# Mutations in a minibinder against release factor glutamine methyltransferase

The target is release factor glutamine methyltransferase from Bacillota.

Target sequence: MSLLVKEMLTMGEKQLMDSDIADATRDCKILYCYMMDIPFSKIILEYQEVLQDRLCDKYFELIDRRSKGEPVQYIMGSQEFMGLEFIVNENVLIPRQDTETLVEDALEIINTGTLRGEDMDVKRKEWDILDLCTGSGAIGVSLARIANKVNVTCSDISEGAIKVAKENAQKHGVTKSMKFEHGDLFKPFNKHFHKQKFDMIISNPPYIKSSVIPTLQKEVCEHEPLSALDGGESGLDFYERIVSGVGSHLKKGGVLLLEIGHDQGEAVSGLLSRNGEFTSIRVLKDLAQRDRIVFAKKSK

Starting binder sequence: MSKEEKLEKRRKQLKKYYDIAKKLVKLLEKVKNTEDYREKFRLMREIRQSMYEYIDIDFGDVDIDIEPTLKLWDKVDELLK

A model of the two together, with the target as the first chain:
Amino acid sequence: MSLLVKEMLTMGEKQLMDSDIADATRDCKILYCYMMDIPFSKIILEYQEVLQDRLCDKYFELIDRRSKGEPVQYIMGSQEFMGLEFIVNENVLIPRQDTETLVEDALEIINTGTLRGEDMDVKRKEWDILDLCTGSGAIGVSLARIANKVNVTCSDISEGAIKVAKENAQKHGVTKSMKFEHGDLFKPFNKHFHKQKFDMIISNPPYIKSSVIPTLQKEVCEHEPLSALDGGESGLDFYERIVSGVGSHLKKGGVLLLEIGHDQGEAVSGLLSRNGEFTSIRVLKDLAQRDRIVFAKKSK
Amino acid sequence: MSKEEKLEKRRKQLKKYYDIAKKLVKLLEKVKNTEDYREKFRLMREIRQSMYEYIDIDFGDVDIDIEPTLKLWDKVDELLK
Repeated sequence: MSLLVKEMLTMGEKQLMDSDIADATRDCKILYCYMMDIPFSKIILEYQEVLQDRLCDKYFELIDRRSKGEPVQYIMGSQEFMGLEFIVNENVLIPRQDTETLVEDALEIINTGTLRGEDMDVKRKEWDILDLCTGSGAIGVSLARIANKVNVTCSDISEGAIKVAKENAQKHGVTKSMKFEHGDLFKPFNKHFHKQKFDMIISNPPYIKSSVIPTLQKEVCEHEPLSALDGGESGLDFYERIVSGVGSHLKKGGVLLLEIGHDQGEAVSGLLSRNGEFTSIRVLKDLAQRDRIVFAKKSK
Repeated sequence: MSKEEKLEKRRKQLKKYYDIAKKLVKLLEKVKNTEDYREKFRLMREIRQSMYEYIDIDFGDVDIDIEPTLKLWDKVDELLK
């Protein structure tokens, strides 16, 4: 089959549009650049080229996968997050742009002791950080790569997720400042009558109501791991478990940062208030002005 | 669309491709000099958005005359490293 690349891209775009892929125009071009290992900025130089039949066949295999709902990030095996490229596969949630706000708030606290410009009265010479429910390691690896004088522990109940997080730590050259624990929430940190404590605990836990998951986009509900999405009937199961255990794993004056769904701020801050171990409980917004983060500081 | 209208549309598309690259160079250099983390990541998101603004550009039979624009895109790619 002797096609100009431009003609092939038009055919790929049409196939994706016919399959209701929202970003069909972008995805057909990204998959070509992935297959050819060229920057997206240079795709225009390709339009008048004639591709070998083998490469055309490979391109349409990629288009067929995308048309069936497989996320482009899983097809390519990568996602950009915090300006870094992260390895991803079906064992991990694909890092969301909204989660970058969580890392930005953590970085501000670590570097300046402030949060959104307000002094948090927290200073550390070196930060022991737990990234709970780490998935691909996007949060923990970003902190280890960008911040100075941090020691980051990443934990997840999924062995497959821990393997991906380790690969990302190696990819970004931060393995010496990181540890990895496979286990259910705080269980790995309660061994031999000893509770490991951290300066910061940060988490993007599963928080989607079980009943809502089937209504999500096909690429999410059919391809991303259910265990990374499902927050139980109320969406709050992990928050209840985290809040009940977190105080015994924070150092004096240590901080908690949780990503939340846009409608969960009152419920999650309420759990922390009723717990009684926390001060300075705040619900913080993302760039779209939706509630995204709950912050709390452990009282003495 | 007349031949003259097609040529004018192509010239506008070439200018858009060049202007996007020029914008990206400025943003990427600014990101390297920014110490405020909030502003740095705001700029990085603007860069991410701008990287796809040319997605609908169609030059047809693009020739060697776009070479200055390509050199500017080479600079963009270098700064992204």

All structures and effects on binding described here are inferred by computation, not observed in experiments.

## Trial 1: F59Q

Binder Phe59, in a loop, rests against target Ile44. Glutamine here is predicted to weaken binding, so the starting design remains the parent sequence. Gln59 finds no lasting partner, probably because a polar amide suits this hydrophobic surface poorly.

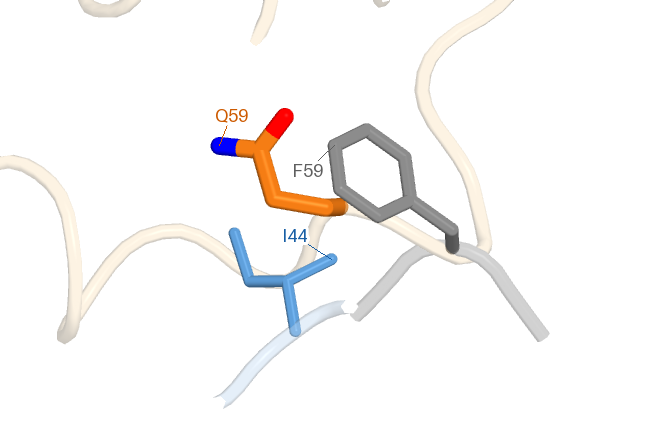
F59Q beside target Ile44, with the old side chain in gray, the new one in orange and target residues in blue. In every panel, a dashed line is a polar contact in that particular model; the text goes by what most predictions agree on, which may be fewer bonds.

## Trial 2: I20E and Y54F

Binder Ile20 in helix 1 has no stable target contact, while Tyr54 in helix 2 lies against target Phe40 and Ser41 and hydrogen-bonds to their backbone. The double mutant is predicted to bind far worse and is discarded. Phe54 meets target Lys29 instead, and Glu20 stays unengaged. Losing the hydroxyl is a plausible cause, although a charge at position 20 could also disturb the binder's fold.

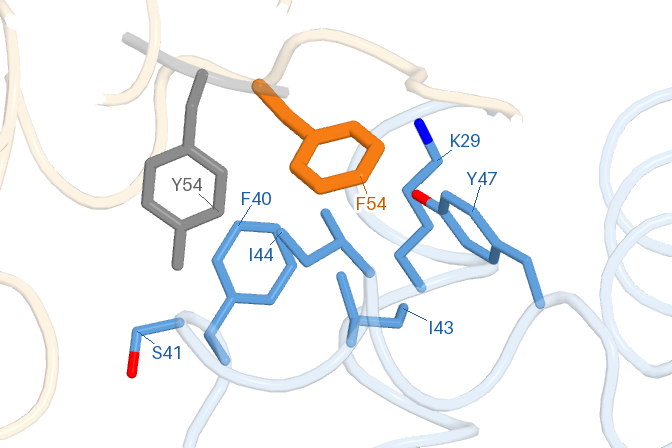
Y54F with target Lys29, Phe40, Ser41 and nearby residues.

## Trial 3: I55Y, W73M and K75E

Binder Ile55 in helix 2 touches target Arg26, Lys29 and Phe40. In helix 3, Trp73 touches target Ser41, and Lys75 has no steady partner. Together, the mutations are expected to reduce affinity and are not kept. Tyr55 shifts toward target Ser41, Ile43 and Ile44, while binder Tyr17 loses its contacts there. Met73 still meets Ser41, and Glu75 stays free. The larger ring may crowd this patch, but its effect is not isolated.

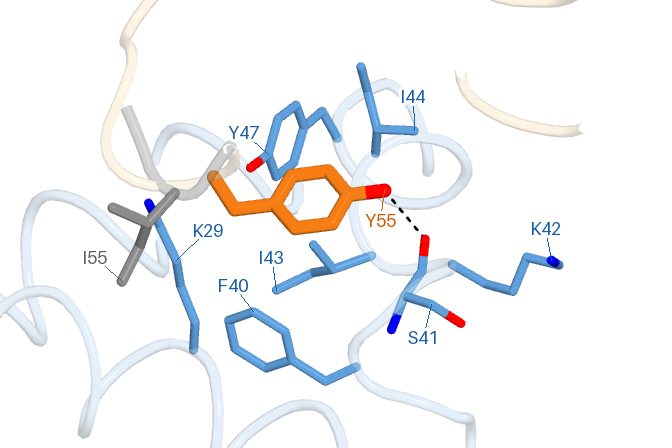
I55Y among target residues including Lys29, Phe40, Ser41, Ile43 and Ile44.

## Trial 4: W73M

Binder Trp73, which contacts target Ser41, now changes alone. Methionine is predicted to strengthen binding and enters the parent sequence. It preserves that contact, while binder Arg45 gains target Gln97 and a salt bridge to Glu100, and binder Tyr17 disengages. A slimmer, flexible side chain may let the helices settle more favorably.

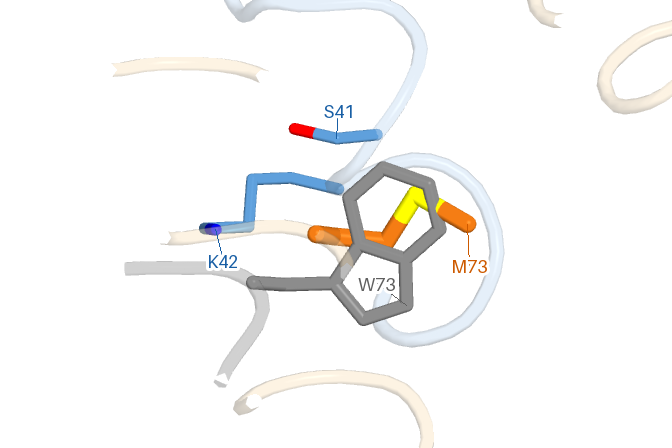
W73M beside target Ser41 and Lys42.

## Trial 5: K3E and D74N

Binder Lys3 in helix 1 lacks a stable target contact, and Asp74 in helix 3 forms a salt bridge with target Lys42. This pair is expected to enhance affinity, and both mutations are carried forward. Asn74 hydrogen-bonds to Lys42, while Glu3 remains unpaired. A neutral partner seems sufficient here, though the contacts do not explain the gain.

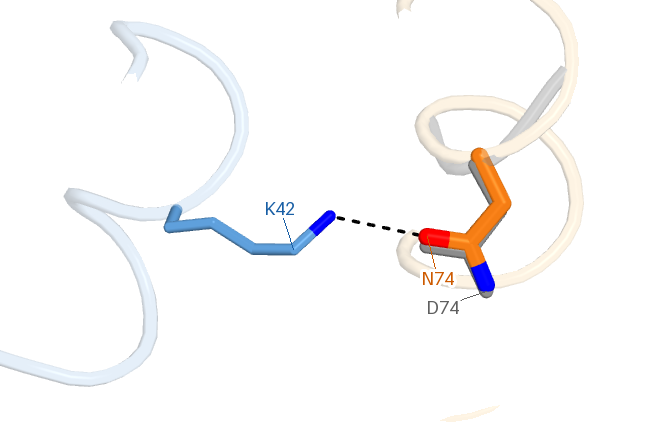
D74N beside target Lys42.

## Trial 6: Y37L, E53D and K75E

In binder helix 2, Tyr37 leans on target Leu107, whereas Glu53, like Lys75 in helix 3, holds no steady contact. The variant is predicted to bind better and becomes the parent sequence. Asp53 forms a salt bridge with target Arg26, Leu37 only grazes target Leu107 and Asn111, and Glu75 stays free. The shorter acid may position its charge better, but the credit cannot be divided among the mutations.

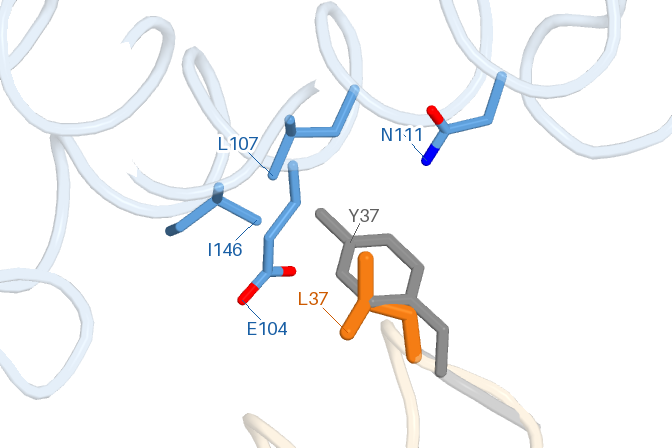
Y37L with target Glu104, Leu107, Asn111 and Ile146.

## Trial 7: I66A

Binder Ile66 in helix 3 sits against target Ile44. Alanine leaves predicted binding about the same, and the parent sequence stands. Ala66 still reaches Ile44, suggesting that bulk is unnecessary here.

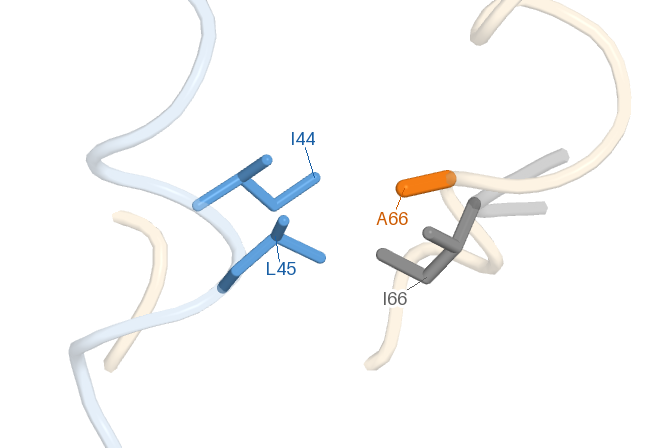
I66A beside target Ile44 and Leu45.

## Trial 8: I55E

In the parent sequence, Ile55 nestles among target Lys29, Ile30, Phe40 and Ile43. Glutamate is predicted to weaken binding greatly and is rejected. It keeps the backbone hydrogen bond to Lys29 and touches target Arg26 and Phe40, but loses both isoleucines. Despite the basic residues nearby, this site probably penalizes a partly buried charge.

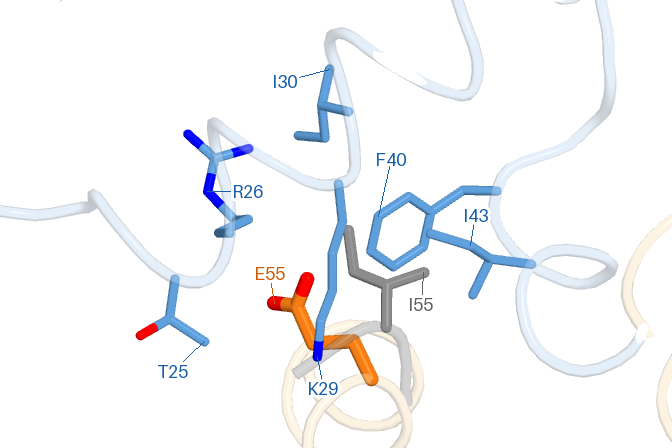
I55E among target Thr25, Arg26, Lys29, Ile30, Phe40 and Ile43.

## Trial 9: M51A, I57V and N74D

Binder Met51 in helix 2 covers target Phe40 and Ser41, loop residue Ile57 makes backbone hydrogen bonds with target Lys29 and Tyr47, and binder Asn74 bonds to target Lys42. The combination is expected to reduce affinity sharply and is dropped. Ala51 and Val57 both disengage, while Asp74 restores its salt bridge. Lost hydrophobic contact and a displaced loop could each contribute.

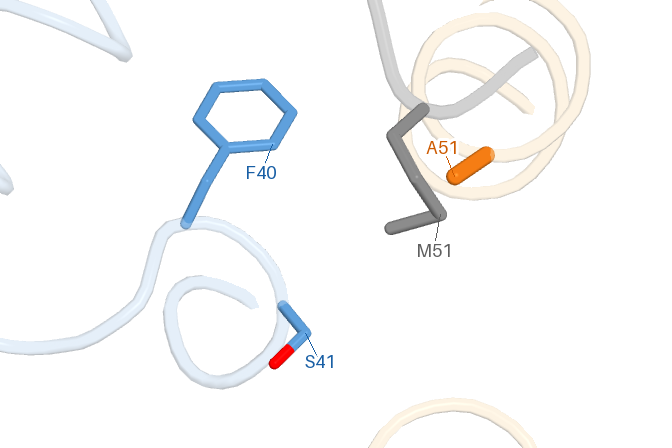
M51A beside target Phe40 and Ser41.

## Trial 10: L37Y and D58Q

Binder Leu37 brushes target Leu107 and Asn111, and binder loop residue Asp58 lightly touches target Lys29 and Tyr47. The mutant is predicted to bind much worse, so neither change is kept. Tyr37 makes no steady contact, Gln58 skims target Ile44 and Tyr47, and binder Tyr52 loses target Ile30 and a backbone hydrogen bond to Arg26. The marginal contacts at the mutated positions explain little, so the effect may be indirect.

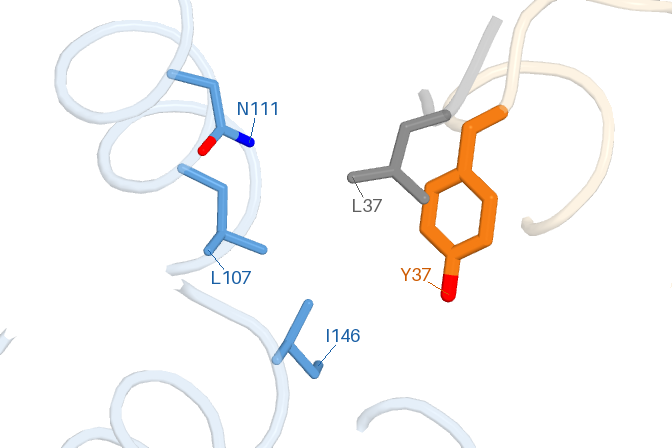
L37Y with target Leu107, Asn111 and Ile146.

## Trial 11: L37M and F59Y

Binder Leu37 lies at the fringe of target Leu107, while binder Phe59 rests on target Ile43, Ile44 and Tyr47. Expected affinity is essentially unchanged, and the parent sequence is retained. Met37 contacts Leu107 more fully, and Tyr59 keeps the same partners. Set beside F59Q, this suggests that the ring is what matters at position 59.

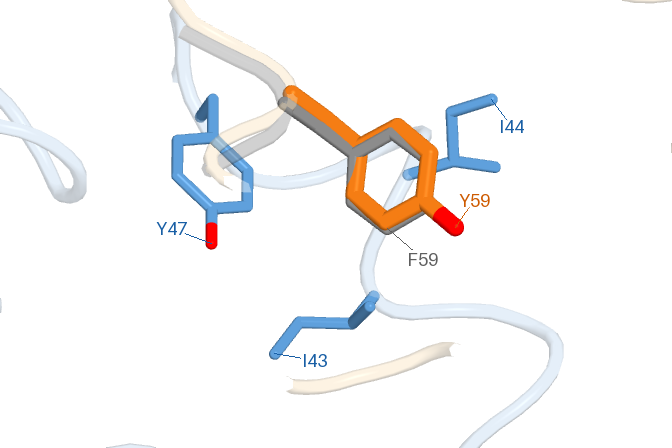
F59Y with target Ile43, Ile44 and Tyr47.

## Trial 12: D77F

Binder Asp77 in helix 3 touches target Pro39, hydrogen-bonds to Ser41 and pairs with the charge of Lys42. Phenylalanine is predicted to weaken binding substantially and is not adopted. The ring merely lies against Ser41, so the likely cost is the loss of the carboxylate's polar interactions.

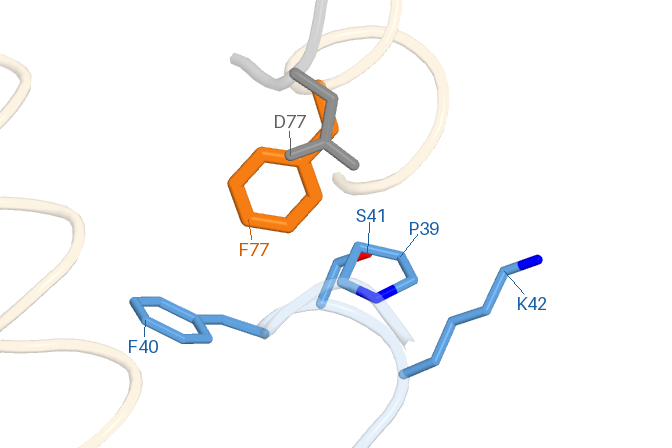
D77F with target Pro39, Phe40, Ser41 and Lys42.

## Trial 13: D53E and L70E

Binder Asp53 pairs with target Arg26, and Leu70 in binder helix 3 contacts target Lys42 and Leu45. The variant is predicted to bind about as well as the parent sequence, which stays in place. Glu53 only grazes Arg26, and Glu70 has no stable partner. Both original contacts appear dispensable, which cautions against crediting Asp53 alone in trial 6.

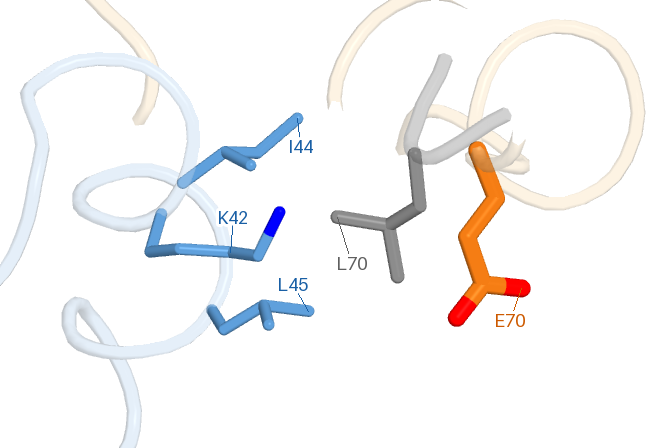
L70E with target Lys42, Ile44 and Leu45.

## Trial 14: R38M, D58W and T69L

Binder Arg38 in helix 2 forms salt bridges with target Glu104, Asp105 and Glu108, although it lies near target Arg116. Binder Asp58 skims target Lys29 and Tyr47, and Thr69 in binder helix 3 brushes target Ile44. These mutations are expected to reduce affinity greatly and are discarded. Met38 meets target Leu107 and Ile146, Trp58 reaches a patch around target Glu13, and Leu69 is unengaged. The binder appears to shift, perhaps because its anchor on the acidic patch is gone, though the bulky tryptophan may also contribute.

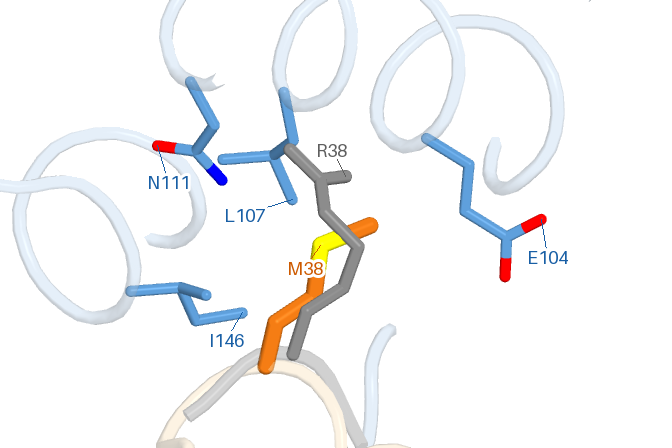
R38M, with the old binder laid onto the new pose, near target Glu104, Leu107, Asn111 and Ile146.

## Trial 15: R10K, K32I and M73W

Binder Arg10 and Lys32 in helix 1 have no lasting target contacts, while Met73 touches target Ser41. This variant is predicted to bind far worse and is set aside. Lys10 and Ile32 stay unengaged. Trp73 still meets Ser41, but binder Met51 no longer does. A penalty for tryptophan's bulk would agree with trial 4, although the other mutations cannot be excluded.

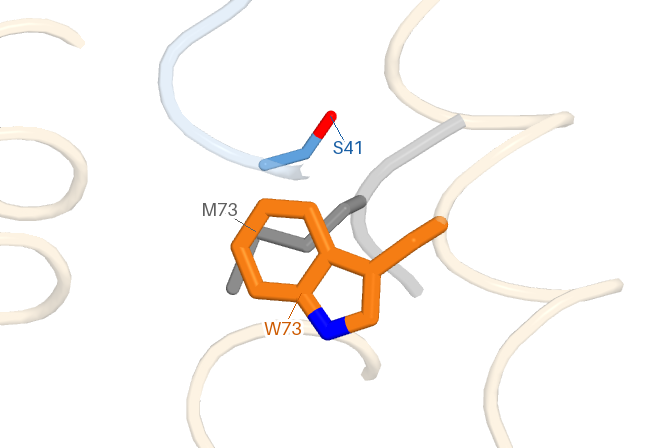
M73W beside target Ser41.

## The resulting design: K3E, Y37L, E53D, W73M, D74N and K75E

The best design is that of trial 6. It is predicted to bind far better than the starting design, and its interface is modelled with confidence.

Final sequence: MSEEEKLEKRRKQLKKYYDIAKKLVKLLEKVKNTEDLREKFRLMREIRQSMYDYIDIDFGDVDIDIEPTLKLMNEVDELLK

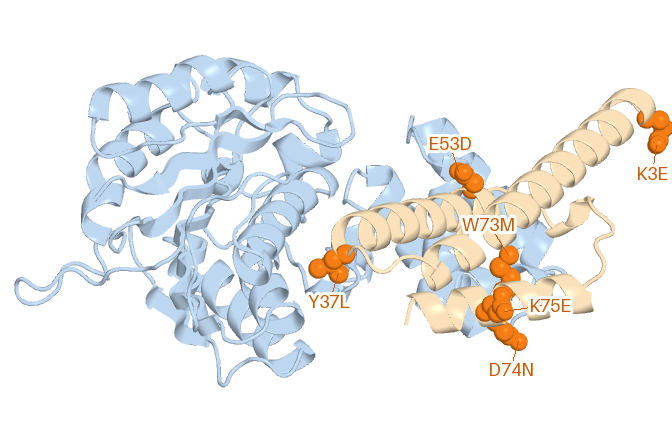
The final complex, with the target in pale blue, the binder in pale orange and side chains that differ from the start as orange spheres.

## What the target wants from a binder

The predictions favor a binder with basic, hydrophobic and polar regions matched to the target. Binder Arg38, Arg45 and Arg48 face the acidic surface formed by target Glu80, Glu100, Glu104, Asp105 and Glu108. Nonpolar binder Met51 and Ile55, with an aromatic ring at position 59, cover the patch around target Phe40, Ile43 and Ile44. Alongside them, binder Tyr52 lies against target Arg26 and Ile30, and binder Tyr54 bonds to the target backbone. In binder helix 3, the favored arrangement is flexible Met73, polar Asn74 and acidic Asp77 opposite target Ser41 and Lys42.

Binder positions 53, 66 and 70 appear more tolerant. Single mutations argue against glutamate at 55, glutamine at 59, tryptophan at 73 and phenylalanine at 77. Combined mutations suggest, less certainly, avoiding a large ring at 55 and preserving the charge at 38, the long side chain at 51 and the hydroxyl at 54.